Q: How does a binder grip a helical surface where phenylalanine and methionine, which favour burial, lie among charged and polar groups that need water or a partner? That is the problem at this site on a DUF1844 domain-containing protein from Myxococcia.

Target: MKTEDKTNSNDSFPADEIPGINFSAFIFSLSHTANMQLEEAQNGGESGKAQLILAKQTIEILEMLKEKTQGNLERDEEKMLASLLFDLRMRFVEAKKKCI

Starting design, a 70-residue minibinder: DDRLSPKTRRMIRAQIRELRREYRRTEKELEKVERNANGDEEDEKLIGKLKRKLRASEHSIESLERLLRQ

Modelled complex:
Amino acid sequence: MKTEDKTNSNDSFPADEIPGINFSAFIFSLSHTANMQLEEAQNGGESGKAQLILAKQTIEILEMLKEKTQGNLERDEEKMLASLLFDLRMRFVEAKKKCI
Amino acid sequence: DDRLSPKTRRMIRAQIRELRREYRRTEKELEKVERNANGDEEDEKLIGKLKRKLRASEHSIESLERLLRQ
Repeated sequence: MKTEDKTNSNDSFPADEIPGINFSAFIFSLSHTANMQLEEAQNGGESGKAQLILAKQTIEILEMLKEKTQGNLERDEEKMLASLLFDLRMRFVEAKKKCI
Repeated sequence: DDRLSPKTRRMIRAQIRELRREYRRTEKELEKVERNANGDEEDEKLIGKLKRKLRASEHSIESLERLLRQ
């Protein structure tokens, strides 16, 4: 062993130099996608209906993730997922009312 | 007990900062498009798309800010 006073920056490819996705970032990305789809749904017509369907599917993916991960999430992850879903469900109801 | 950890709060603030940067870029693009618009259908579609993108970002920021207030 040649150097005892090693800074950890030089010896390896630290995992943090290759950004990964964590669960919180993943569910946030999906929630933002749903918000985009809900805004596009405001246009109405065929395009708006298609976007509303896509938003519903994105929300259903988040709901499935909540069910499949039950009991396996960190507390902060669970709170974030529940909060994002609540907001999206409310906005879906509003968007659906405006679309038809 | 119900508060998010400091690590998670820092992550959420970083996400808000990123959303705000993207919001400002989109605002600048919207301003440029509106300034150069001819009133044709293509311009109106782009203006509408940019405005909807801004509103979606506002909703996402609002959701994250709500999490910070818990």

A: This design uses two helices and a leading loop, covering the target's Phe28, Met36 and Met80 and offering polar partners to its Glu39, Asp76, Asp87 and Arg91. All structures and changes in binding here are predictions, not measurements. Each variant is compared with its parent, the best design so far.

Q: What do alanine 56 to serine and leucine 64 to phenylalanine do to binding?

A: Predicted binding is about the same, so the parent stays. Both sit in the binder's second helix. Ser56 lies against the target's Asn35, Met36 and Glu39, as alanine does, while Phe64 keeps target Phe28 and adds Leu84. Other packing contacts come and go without net benefit.

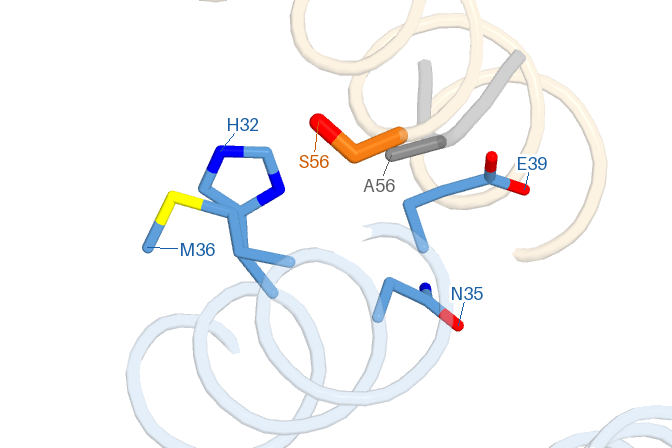
Alanine 56 to serine beside target His32, Asn35, Met36 and Glu39, with the old side chain gray, the new one orange and target residues blue. Here and below, any dashes link polar atoms that lie close in one sampled model; the text goes by what most predictions agree on, which may be fewer bonds.

Q: Are serine 5 to alanine and alanine 56 to lysine likely to strengthen binding?

A: No, they are predicted to weaken it greatly, and no reliable complex emerges. Alanine lacks the hydroxyl that Ser5, in the leading loop, offers target Asp76. Lysine may also be too long for the space by target Asn35 and Met36. Either could be responsible.

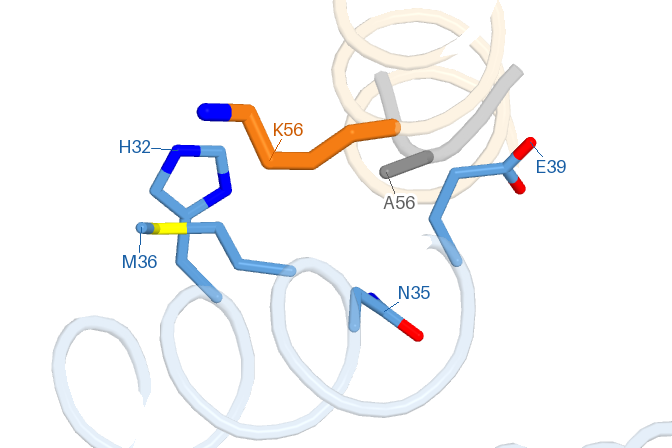
Alanine 56 to lysine, with target His32, Asn35, Met36 and Glu39.

Q: Do arginine 3 to leucine and serine 60 to lysine push affinity up or down?

A: Far down in the prediction, which leaves the binder's placement uncertain. Binder Arg3 only grazes the target, whereas Ser60, in the second helix, rests against target Phe28 and hydrogen-bonds to His32 and Asn35. Crowding that spot with lysine seems the likelier cause.

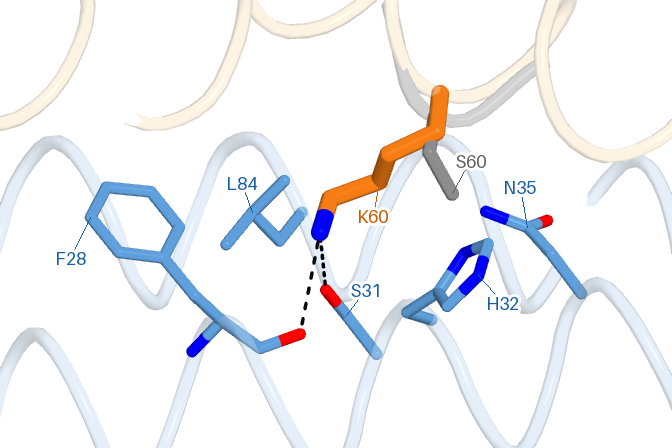
Serine 60 to lysine, with target Phe28, Ser31, His32, Asn35 and Leu84.

Q: Where does glutamine 70 to methionine stand relative to the parent?

A: Ahead in predicted binding, and it becomes the parent. This last residue of the binder brushes target Ser83 as glutamine and has no consistent partner as methionine, so the contacts do not explain the gain.

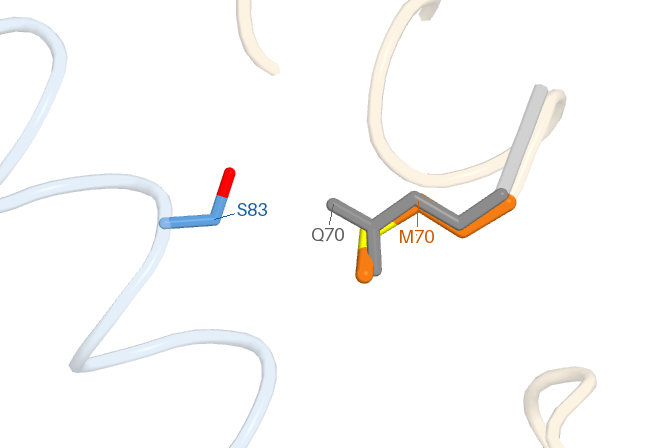
Glutamine 70 to methionine, with target Ser83.

Q: Do arginine 3 to lysine and threonine 8 to aspartate make a better binder?

A: No, a far worse one is predicted, and it docks differently. Thr8, in the first helix, hydrogen-bonds to target Asp76, where aspartate would put two negative charges together. That may drive the move: Asp8 instead pairs with target Lys68 and touches Met64. Binder position 3 remains peripheral.

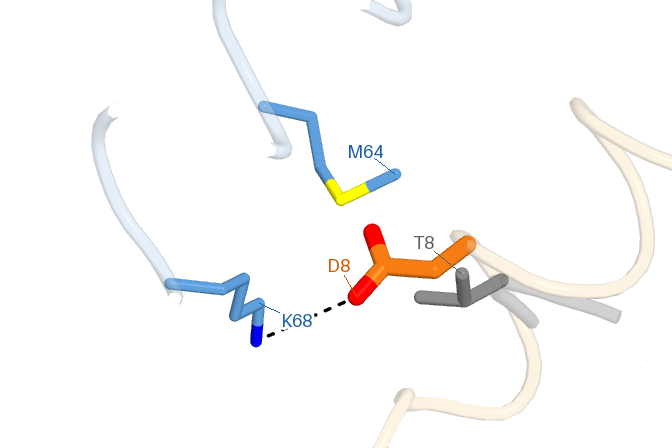
Threonine 8 to aspartate, with the old binder laid onto the new pose beside target Met64 and Lys68.

Q: Does arginine 66 to asparagine favour binding or disfavour it?

A: It disfavours predicted binding. Arg66, late in the second helix, forms a salt bridge with target Asp87, which the short, neutral asparagine hardly reaches. Losing the bridge apparently outweighs any relief from removing a positive charge near target Arg91.

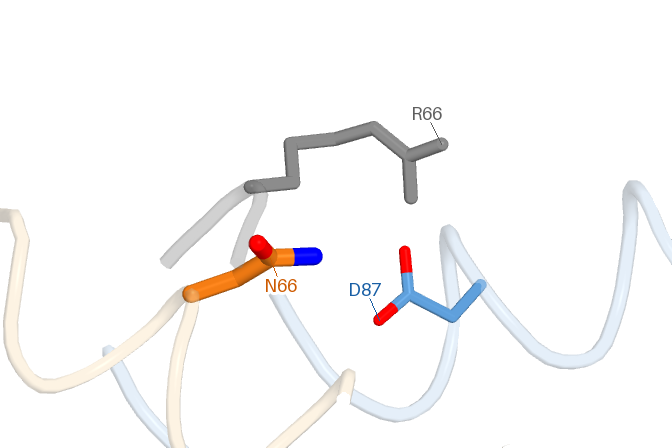
Arginine 66 to asparagine, with target Asp87.

Q: What is the consequence of glutamine 15 to glycine with histidine 59 to arginine?

A: Enhanced binding is predicted, and both carry forward. Gly15 gives up a first-helix contact with target Phe28. In the second helix, Arg59 loses histidine's hydrogen bond to target Glu39, gains packing against Asn35 and keeps a backbone hydrogen bond with Arg91, despite their like charges. These exchanges do not clearly explain the gain, and neither substitution can take sole credit.

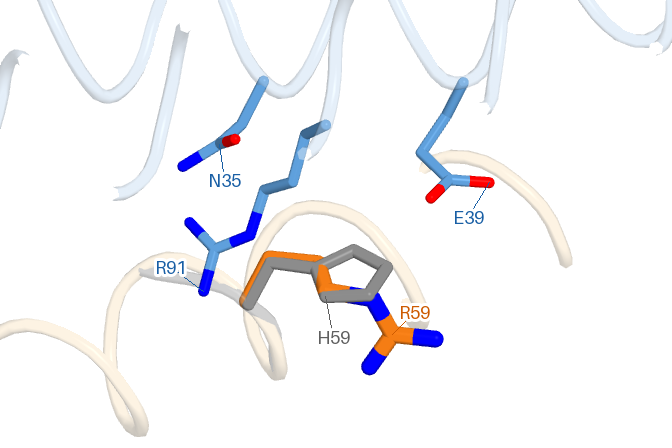
Histidine 59 to arginine, with the old binder laid onto the new pose beside target Asn35, Glu39 and Arg91.

Q: Is arginine 3 to asparagine likely to strengthen binding?

A: No, it is predicted to be neutral and is not kept. Both side chains merely skim target Asp76 and Lys79. This tolerance suggests that the earlier variants involving position 3 suffer mainly from their other substitutions.

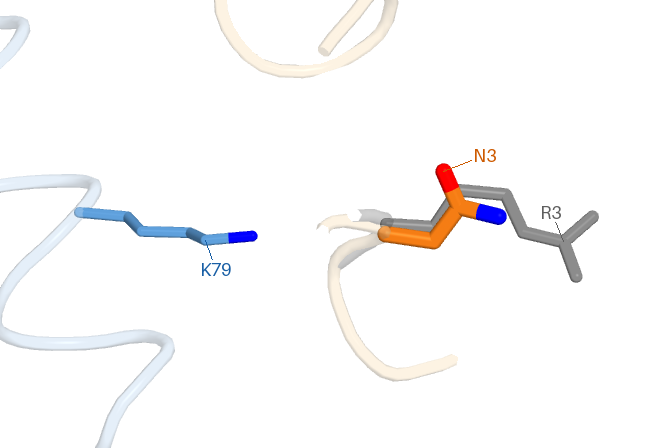
Arginine 3 to asparagine, with target Lys79.

Q: Which way does alanine 56 to leucine move affinity?

A: Sharply down, as computed, with no dependable docking arrangement. This variant isolates position 56. Alanine's methyl group nestles among target Asn35, Met36 and Glu39, and although leucine is also nonpolar, its bulk probably holds the helices apart.

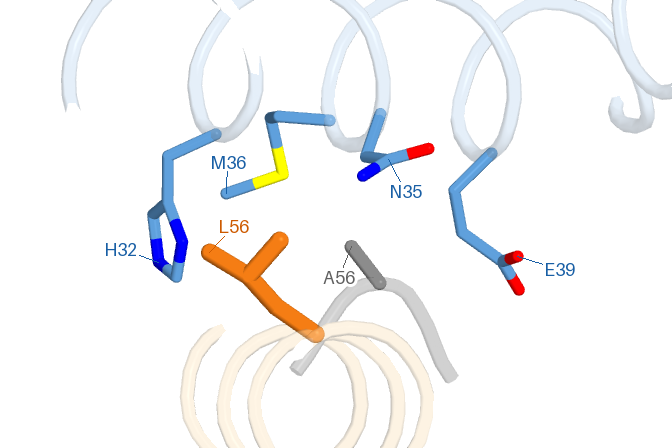
Alanine 56 to leucine, with target His32, Asn35, Met36 and Glu39.

Q: How does arginine 52 to lysine with serine 60 to asparagine compare with the parent?

A: It falls far behind in predicted binding, without a trustworthy bound structure. Arg52, in the second helix, forms a salt bridge with target Glu40, and lysine at least preserves the charge. Asparagine can hydrogen-bond but may not fit where Ser60 meets target His32 and Asn35. That would agree with the Lys60 variant, though neither isolates the position.

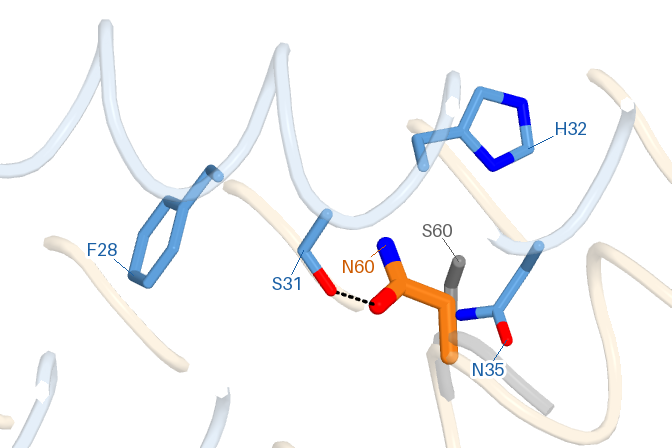
Serine 60 to asparagine, with target Phe28, Ser31, His32 and Asn35.

Q: Do methionine 11 to glutamate and arginine 66 to lysine improve the binder?

A: Yes, by prediction, and this is the new parent. Glu11, in the first helix, keeps the packing against target Ser24 and adds a hydrogen bond to it. Lys66 retains the bridge to target Asp87 without arginine's close approach to Arg91. Either could help. Binder Thr8 and Ile12 also gain packing, but the same shift appears in the neutral Ser56 variant.

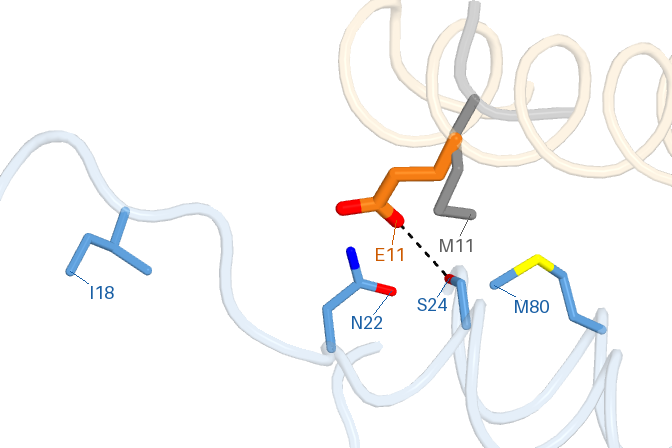
Methionine 11 to glutamate, with target Ile18, Asn22, Ser24 and Met80.

Q: Is binding favoured by alanine 56 to valine with lysine 66 to tyrosine?

A: It is disfavoured in the prediction. Val56 keeps alanine's neighbours, but Tyr66 loses the bridge to target Asp87 and only grazes Ser83. Binder Glu62 and Arg59 also lose their salt bridge and backbone hydrogen bond, respectively, with target Arg91. The missing charge, valine's branched bulk or both may be to blame.

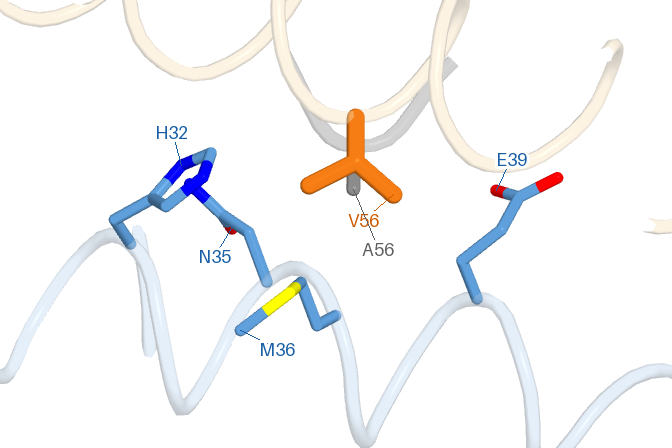
Alanine 56 to valine, with target His32, Asn35, Met36 and Glu39.

Q: How would you summarise proline 6 to alanine with arginine 59 to histidine?

A: Modelled binding is essentially unaltered, and the parent stays. Position 6, in the first helix, has no lasting target contact either way. His59 regains the hydrogen bond to target Glu39 and still lies against Arg91, but loses the backbone bond there and the Asn35 contact. This cautions against crediting arginine for the earlier gain.

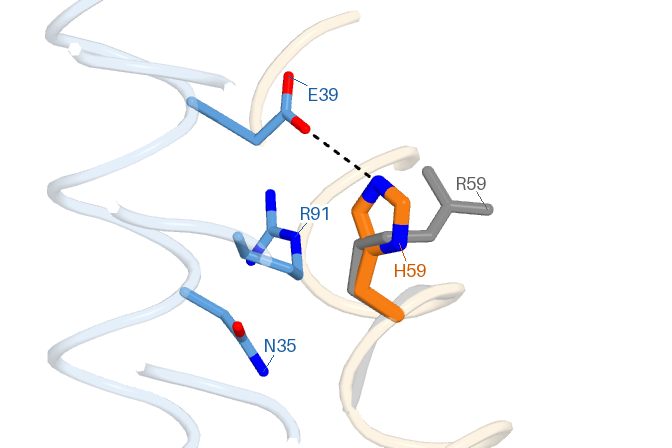
Arginine 59 to histidine, with target Asn35, Glu39 and Arg91.

Q: Are glutamate 22 to aspartate and leucine 67 to phenylalanine likely to tighten binding?

A: No, they are expected to weaken it. In the parent, first-helix Glu22 hydrogen-bonds to target His32, a bond the shorter aspartate loses. Second-helix Leu67 covers target Phe28 and Met80, whereas Phe67 keeps Met80 but trades Phe28 for Lys79 and Ser83. Binder Met70 also loses a contact it has in this parent with target Lys79. Either substitution could account for the decline.

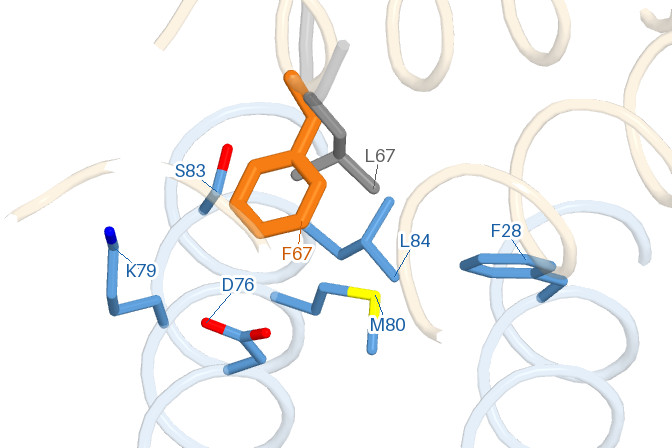
Leucine 67 to phenylalanine, with target Phe28, Asp76, Lys79, Met80, Ser83 and Leu84.

Q: Do arginine 55 to glutamate and arginine 59 to lysine raise or lower affinity?

A: Neither, the prediction suggests, so they are not kept. Second-helix Glu55 still touches target Glu39, but a salt bridge becomes a meeting of like charges. Lys59 preserves the packing and backbone hydrogen bond with target Arg91. Perhaps that bridge contributes little, or lysine offsets its loss.

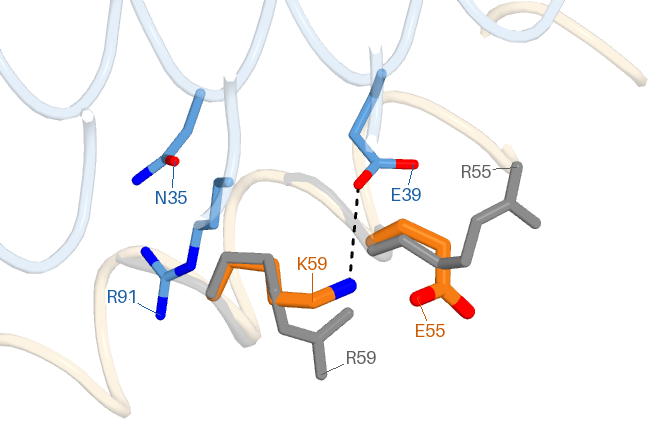
Arginine 59 to lysine and arginine 55 to glutamate, with target Asn35, Glu39 and Arg91.

Q: Where does aspartate 2 to alanine stand?

A: Level with the parent in computed binding, so the parent remains. This loop residue has a backbone hydrogen bond with target Lys79, which survives with alanine, so its side chain appears dispensable.

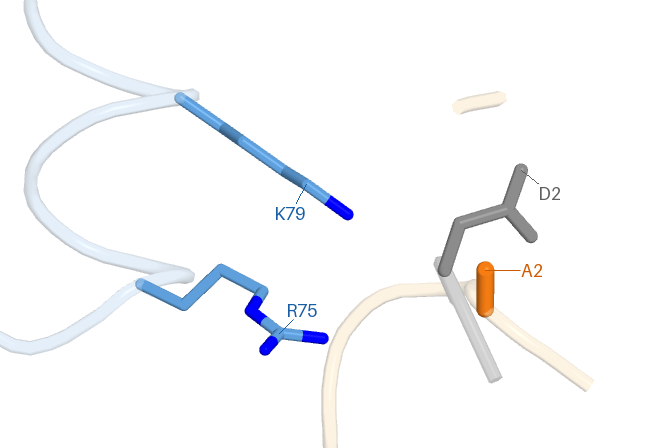
Aspartate 2 to alanine, with target Arg75 and Lys79.

Q: Do alanine 56 to aspartate and arginine 59 to asparagine make a better binder?

A: No, the prediction is far worse and gives no convincing complex. Asp56 would press a negative charge into a snug spot beside target Glu39, while the shorter Asn59 might lose contact with Arg91. Since position 59 accepts other residues, aspartate is the stronger suspect.

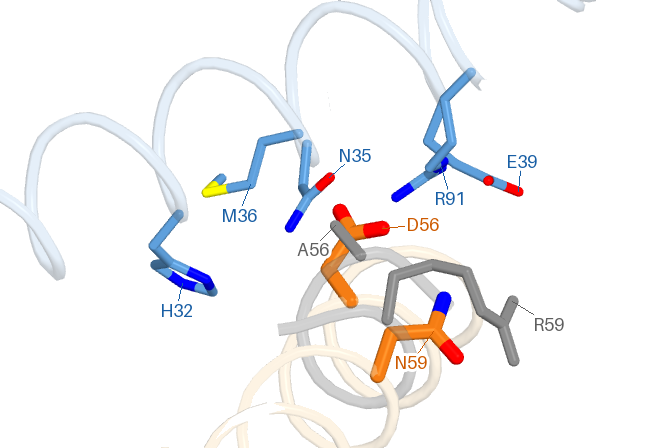
Alanine 56 to aspartate and arginine 59 to asparagine, with target His32, Asn35, Met36, Glu39 and Arg91.

Q: Which design is best overall?

A: The one carrying Glu11, Gly15, Arg59, Lys66 and Met70. It is predicted to bind far better than the starting design, with a confidently modelled interface.

Final sequence: DDRLSPKTRREIRAGIRELRREYRRTEKELEKVERNANGDEEDEKLIGKLKRKLRASERSIESLEKLLRM

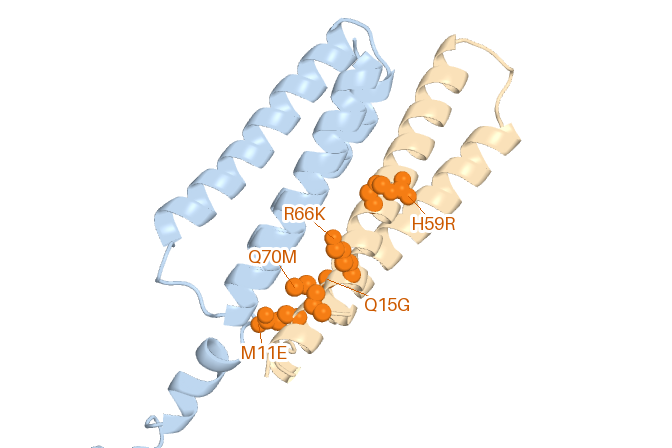
The final complex, with the target pale blue, the binder pale orange and side chains that differ from the start as orange spheres.

Q: What does this target want from a binder?

A: The predictions favour small residues where the second helix meets target His32, Asn35 and Met36: alanine or serine at 56 and, on evidence from paired substitutions, serine at 60. They also favour a long, positive side chain at 66 to reach target Asp87. The binder's nonpolar Ile12, Leu64 and Leu67 cover the patch formed by target Phe28 and Met80. Around this, binder Ser5 and Thr8 hydrogen-bond to target Asp76, Glu11 to target Ser24, and Glu22 to target His32, though their separate contributions are unresolved.

Binder positions 2 and 3 appear more forgiving, and 59 accepts histidine, arginine or lysine. The predictions argue against bulk or charge at 56 and 60, an acidic residue facing target Asp76, and losing the positive charge at 66.